Engineer: The target is a bacterial zinc-binding domain-containing protein: MAIYRDGLKIPTQIWEAAAMHQVVMVACNATGCRNRAVFDPHGLWGVFWKRGWDDSFGAAARRFYCRPCSSAAQRRVKRASMTALPVAAPVTHRLPAPDERAWKRFLERHRG
The starting antibody Fv, with its heavy chain (HC) and light chain (LC) each numbered sequentially, is: VH: QVHLQQSGAELLRPGTSVKMSCKASGYAFTAYDIGWTKQRPGHGLEWIGDILPVLGKANYNEKFKGKATLTADKSSSTAYMQFSSLTSEDSAIYYCARGRLTDGYWGGYGYWGQGTSVTVSS VL: DIILTQDELSNPVTSGESVSISCRSSKSLVDYDGNTVLNWFLQRPGQSPQLLIYLASKRFSGVSDRFSGSGSGTDFTLEISRVKAEDVGVYYCQQDNPSSVTFGGGTKLEIK

Folding the sequences together gives this model.
């Protein structure tokens, strides 16, 4: 599921971002909208795993709507994209820590 | 040590275009937007727009739509602003600044370039 | 469009005194997460602006505790205690929302 560019692994799923210690940005791509949020990937993984949701960035992004755009349009506006960022980027949205045992078991299964 | 180094002063004729640069260092360039402001002599600060390099997404103050074009080159960690159809009203100092990742997060425009002086004369 | 209005100071300030600078917004600056996104900048003569206060009341890294911000909604104040020669310049308030960034007109501080 990860892709490689110039020999570098690029995460395409939330669990891959968490394993690589990269924060996840969810950004609204509606014209003229600057709204976005940065999540800790482990907490975000925990939410998706607990609910059984597909954690690929494309599928995961469709779970988000933009509150400012939705208020302006008086309907849900779902134009989010999801991208991994360097760990140095600040987290702006915090979620509860995941079940540590579930995360470690998941990671062990997916690394061999 | 976040640093934003802007290109040098420009002297230009009316009706021409200018492209100025803002080279970033000391942080993850793709993770933060770069905002651009205009300051005419004796005037306050006016927001032109910003660009988020990871997405290449630019947003503009309506006043500058069609006038300004914002781009970013991730490989060189450099943001660019091009102004078209220059008039004397465009004579100003132009600043770039590292912005924020999302609404409501701390830091705002915490780091600014030194400014690029643009003079438009006949 | 959001309009930020800053009043002029009527007289130069005596070194060592305290001064208050006001900023009024045409609309509430509280975002959908409950944050009040109002920032304060100082531009000293011949220099780039520098951030002093963000989120209405939080001091940016390295900013003296002589600077404090307060207010919410539409009315904001920057307080400067024990004014020094290095505080001379123009003070700008600024809002940042999903659609635009707006600066106030500036308030010039002079010391007699």

Analyst: All structures and effects on binding here come from calculation, not experiment.

Engineer: What does HC L101I/D103E with LC S99T/S100F do?

Analyst: Predicted affinity is essentially unchanged, so the parent sequence stays. HC E103 gains a salt bridge to target R94, but HC I101 loses the leucine's packing on target V38, and LC F100 loses the serine's backbone hydrogen bond to target R34. Gains and losses may cancel.

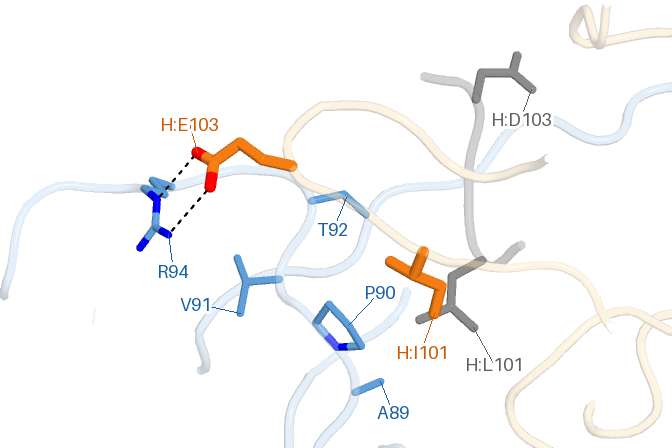
HC L101I/D103E near target V91, T92 and R94, with the old binder overlaid on the new pose, old side chains gray, new ones orange and target residues blue. In every panel, a dashed line is a polar contact in that particular model; the text counts only contacts that most of the models share.

Engineer: How about HC K57I/W106Y with LC P98A?

Analyst: The calculation strongly disfavors this mutant and finds no reliable pose. In the parent sequence, HC K57 hydrogen-bonds to the backbone of target A30 and C33. Isoleucine's side chain cannot do that, which is a plausible cause, though the substitutions are not separated.

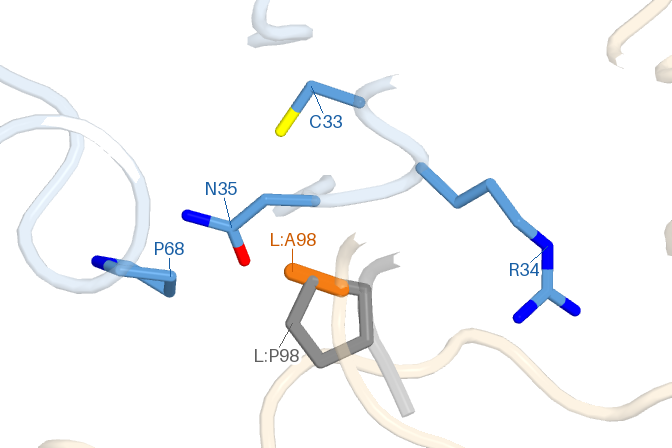
LC P98A beside target R34, N35 and P68.

Engineer: And HC D50T/V54T with LC D33H?

Analyst: Predicted affinity is far lower, and the binding geometry is uncertain. The substitutions remove the salt bridges from HC D50 to target R34 and from LC D33 to target R67. They also put a hydroxyl where HC V54 packed on target L85. Any of these could contribute.

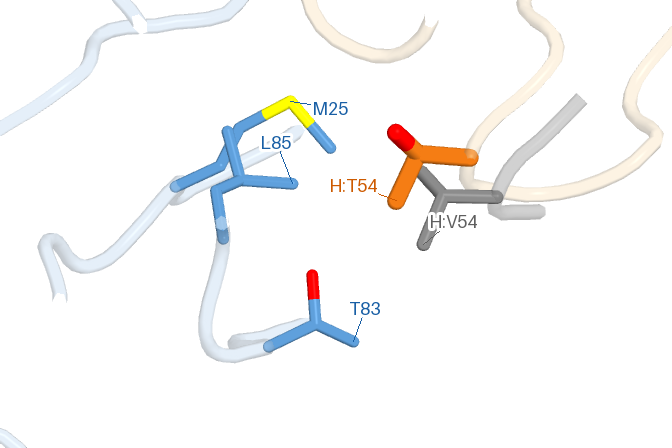
HC V54T with target M25, T83 and L85.

Engineer: What happens with HC D33Y and LC D33E/N97D/S99P?

Analyst: They are predicted to destabilize the complex severely, leaving no dependable model. Tyrosine cannot replace the salt bridge from HC D33 to target R36. Proline might also distort the LC loop whose backbone holds target R34.

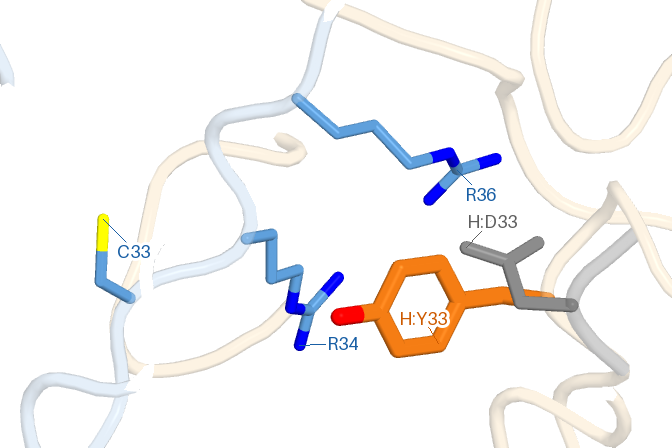
HC D33Y near target R34 and R36.

Engineer: Take HC A28I/D103H/W106Y with LC D96Y.

Analyst: It underperforms badly in silico and cannot be placed with confidence. The three HC positions had little or no target contact, whereas LC D96 formed a salt bridge with target R34. Losing that charge is my main suspect.

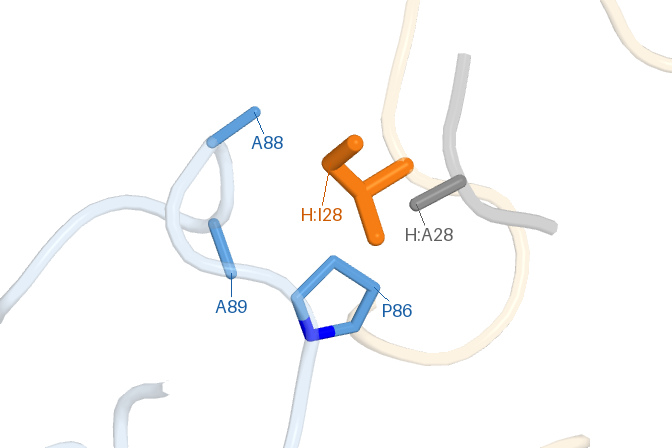
HC A28I with target P86, A88 and A89.

Engineer: What about HC Y32W/N59Q/T102E with LC D33E?

Analyst: Binding is predicted to weaken sharply, with no trustworthy pose. HC N59 packed on target R34 and LC D33 paired with target R67. Lengthening them might spoil the fit despite similar chemistry, but the contacts do not settle the cause.

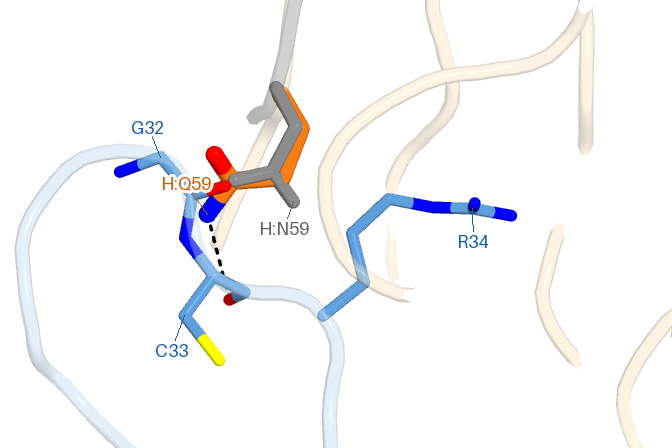
HC N59Q beside target G32, C33 and R34.

Engineer: How does HC W106Y with LC Y32H/S100Y fare?

Analyst: It is predicted to strengthen binding and becomes the parent sequence. HC Y106 packs on target R36, where tryptophan had no steady contact, and aromatic rings suit arginine's flat, charged end. LC H32 keeps the backbone hydrogen bond to target R67 and the packing on R67 and P68, though the bond to S71 goes. LC Y100 gives up a backbone bond to target R34. The new packing may explain the gain, but HC W106Y also appeared in two disfavored mutants, so context matters.

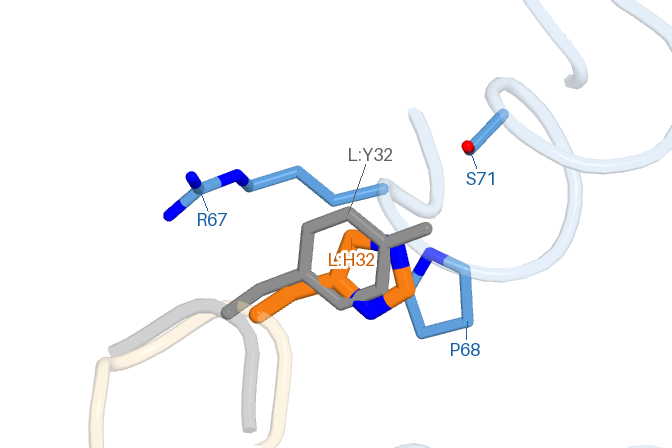
LC Y32H against target R67, P68 and S71.

Engineer: From there, what does HC A28I/L52Q with LC P98R/S99D do?

Analyst: Predicted affinity drops steeply, and no convincing pose emerges. HC L52 packed on target M25, a greasy partner less suited to glutamine. LC P98 sat against target P68 and bonded backbone to backbone with R34, so an arginine there could bring both crowding and repulsion.

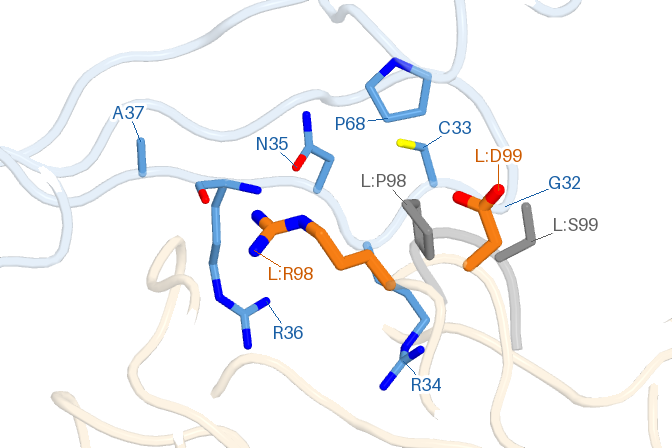
LC P98R/S99D overlaid on the parent pose, near target R34, N35 and P68.

Engineer: And HC D103P with LC D33Y/K58N/P98A?

Analyst: This mutant outperforms in silico, and all four substitutions carry forward. LC Y33 trades the salt bridge to target R67 for a hydrogen bond to N35 and packing on N35, R67 and P68, so this position can do without a charge. LC A98 preserves proline's contacts, HC P103 only grazes the target, and LC N58 makes no steady contact. Elsewhere, HC A28 gains packing on target A88 and A89, and HC R100 a backbone bond to target R36, while HC W47 leaves target R34. The tyrosine's broader contact is a plausible contributor.

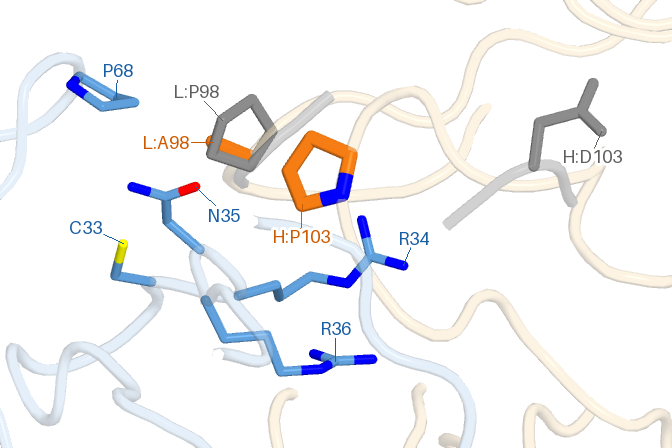
LC P98A and HC D103P with target R34, N35, R36 and P68.

Engineer: What if the LC takes H32Y/Y33D/A98P?

Analyst: These reversions are strongly disfavored by the calculation. LC Y32 and P98 keep much the same contacts, but LC D33 loses the tyrosine's interactions without recovering its salt bridge, merely brushing target H93. HC A28 and A31 also lose their packing. That points toward LC Y33 being important, without isolating it.

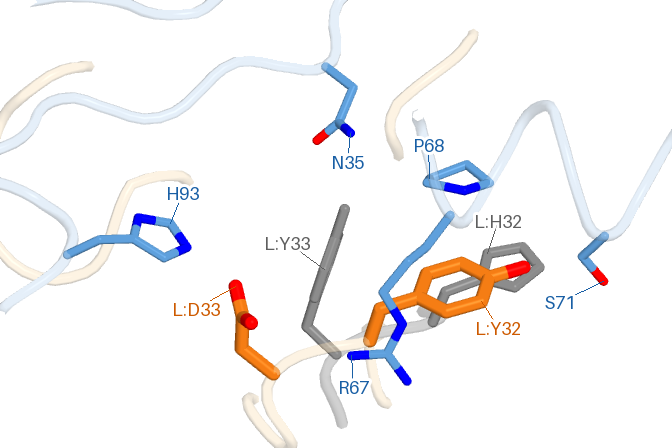
LC H32Y/Y33D with target N35, R67, P68, S71 and H93.

Engineer: How about HC K57F with LC H32Q/Y33D/N97W?

Analyst: The complex is predicted to be much less stable, and its pose is unresolved. Phenylalanine cannot supply HC K57's hydrogen bonds to the target backbone, and both LC rings that packed on target R67 and P68 are gone. Either loss could matter.

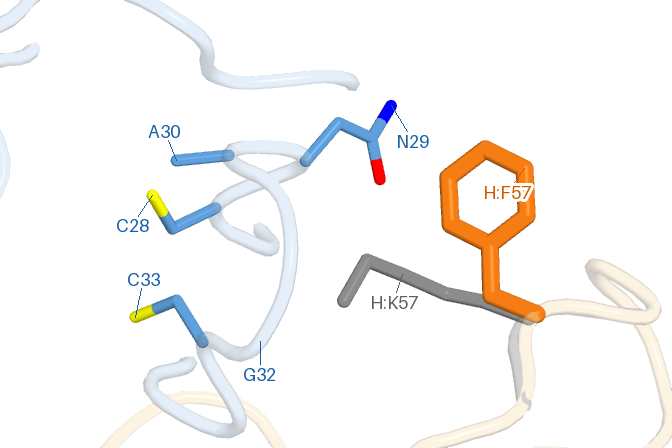
HC K57F overlaid on the parent pose, near target N29, A30 and C33.

Engineer: What comes of HC Y32Q/L52R/T102I with LC S99G?

Analyst: Much weaker binding is predicted, without a reliable structure. HC L52 packed on target M25 and R36, so arginine would put like charges together. HC Y32 had packed on target P90, and HC T102 on target R36, A37 and T92, so those fits may suffer too.

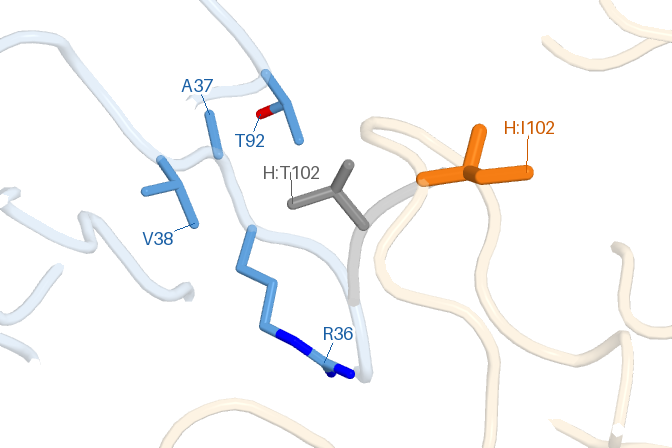
HC T102I overlaid on the parent pose, with target R36, A37, V38 and T92.

Engineer: And LC A98G/S99D/Y100R?

Analyst: It underperforms by a wide margin in silico. LC G98 loses the backbone bond to target R34 and the packing on P68, perhaps because glycine loosens the loop. LC D99 and R100 make only glancing contact. HC D33 gains a salt bridge to target R34, but HC L52 comes off target M25.

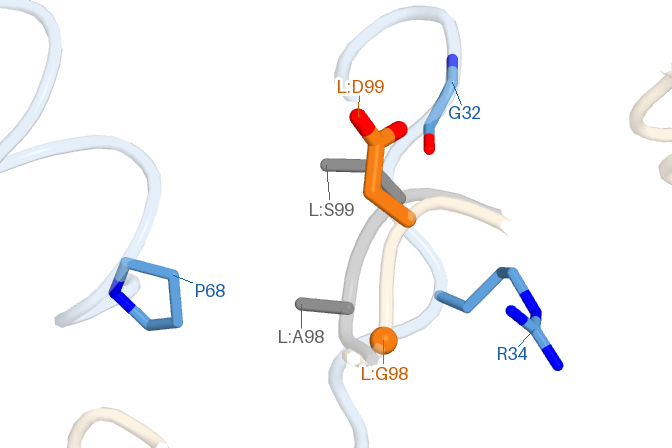
LC A98G/S99D beside target G32, R34 and P68.

Engineer: What about HC T30V/R100S/L101F with LC N97V?

Analyst: The calculation disfavors it heavily. HC S100 removes a positive charge near target R34 and R36, but also loses the hydrogen bonds to both. LC V97 loses the backbone bond to target R34. HC F101 keeps leucine's contacts and HC V30 stays peripheral, so the lost hydrogen bonds seem the likelier cause.

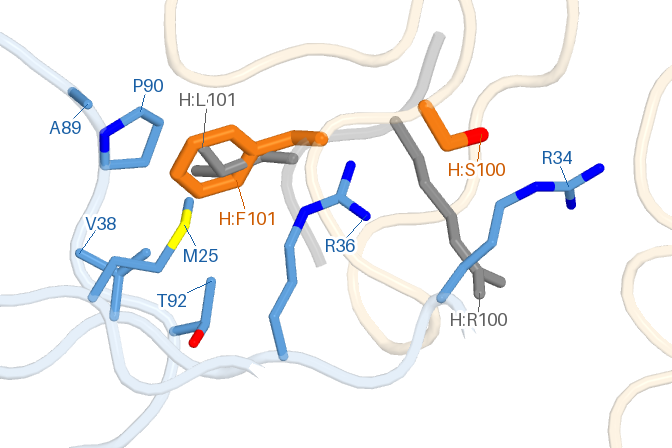
HC R100S/L101F with target R34, R36, V38, P90 and T92.

Engineer: How does HC D33Q/L55V with LC S99Q do?

Analyst: Predicted affinity is far lower, with no credible pose. HC L55 and LC S99 had only marginal contacts, while HC D33 formed the salt bridge to target R36. Both tyrosine and glutamine there accompany large losses, suggesting that the charge matters.

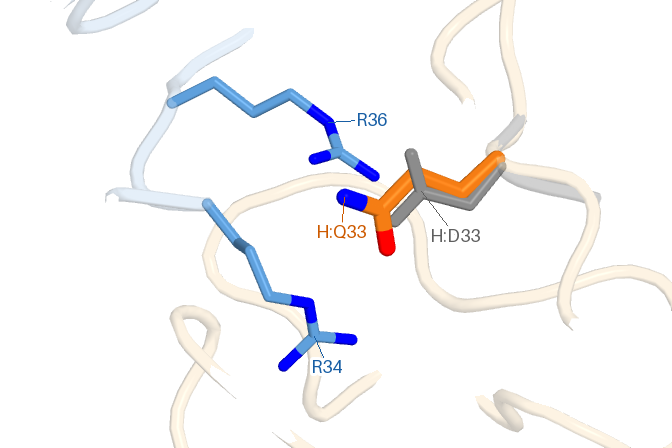
HC D33Q overlaid on the parent pose, near target R34 and R36.

Engineer: And HC G99T/L101I/G108A?

Analyst: This mutant is predicted to stabilize the complex and is kept. HC I101 packs on target V38, P90 and V91, giving up leucine's backbone bond to R36 and packing on T92. HC G104 gains a backbone bond to target T92, HC Y106 reaches target M25, and HC W47 returns to target R34, though HC A28 loses its packing. HC T99 and A108 make no steady target contact, but replacing glycines may stiffen the loop. HC L101I also appeared in the neutral first mutant, so its effect may depend on its surroundings.

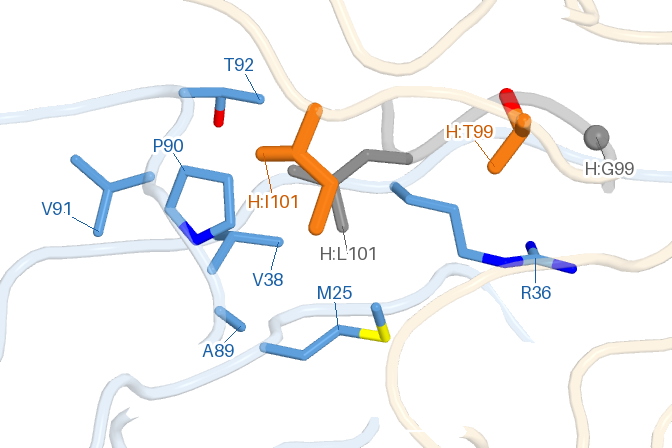
HC G99T/L101I with target M25, R36, V38, P90, V91 and T92.

Engineer: Which design is best overall?

Analyst: That last one, with far higher predicted affinity than the start and a confidently modelled interface. It carries HC G99T/L101I/D103P/W106Y/G108A and LC Y32H/D33Y/K58N/P98A/S100Y: VH: QVHLQQSGAELLRPGTSVKMSCKASGYAFTAYDIGWTKQRPGHGLEWIGDILPVLGKANYNEKFKGKATLTADKSSSTAYMQFSSLTSEDSAIYYCARTRITPGYYGAYGYWGQGTSVTVSS VL: DIILTQDELSNPVTSGESVSISCRSSKSLVDHYGNTVLNWFLQRPGQSPQLLIYLASNRFSGVSDRFSGSGSGTDFTLEISRVKAEDVGVYYCQQDNASYVTFGGGTKLEIK

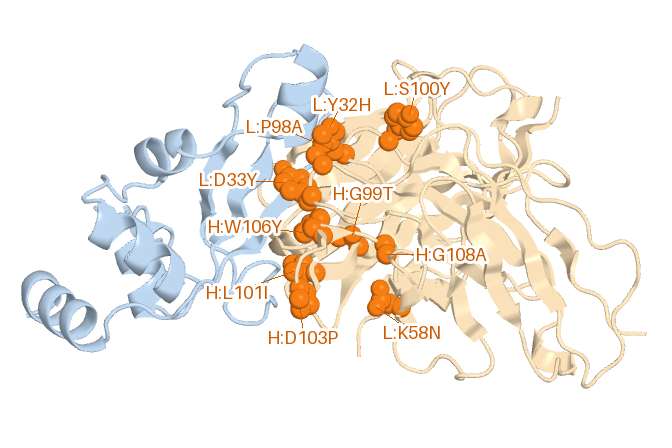
The final complex, target pale blue and binder pale orange, with side chains that differ from the start as orange spheres.

Engineer: What does this target want from a binder?

Analyst: The predictions favor acidic partners for two target arginines: HC D50 and LC D96 for R34, and HC D33 for R36. Backbone bonds from LC N97 and A98 also hold target R34, while HC K57 donates hydrogen bonds to the backbone of target A30 and C33.

Around that core, they favor rings at LC 32 and 33 against target R67 and P68, and tyrosine at HC 106 against target M25, R36 and V38. Aliphatic side chains suit HC 52, 54 and 101, covering target M25, L85 and the V38/P90/V91 patch.

They disfavor mutants that neutralize the core acids, make HC 57 hydrophobic, make HC 52 polar, or put glycine or arginine at LC 98. Since every substitution came with others, these single-position preferences remain inferences.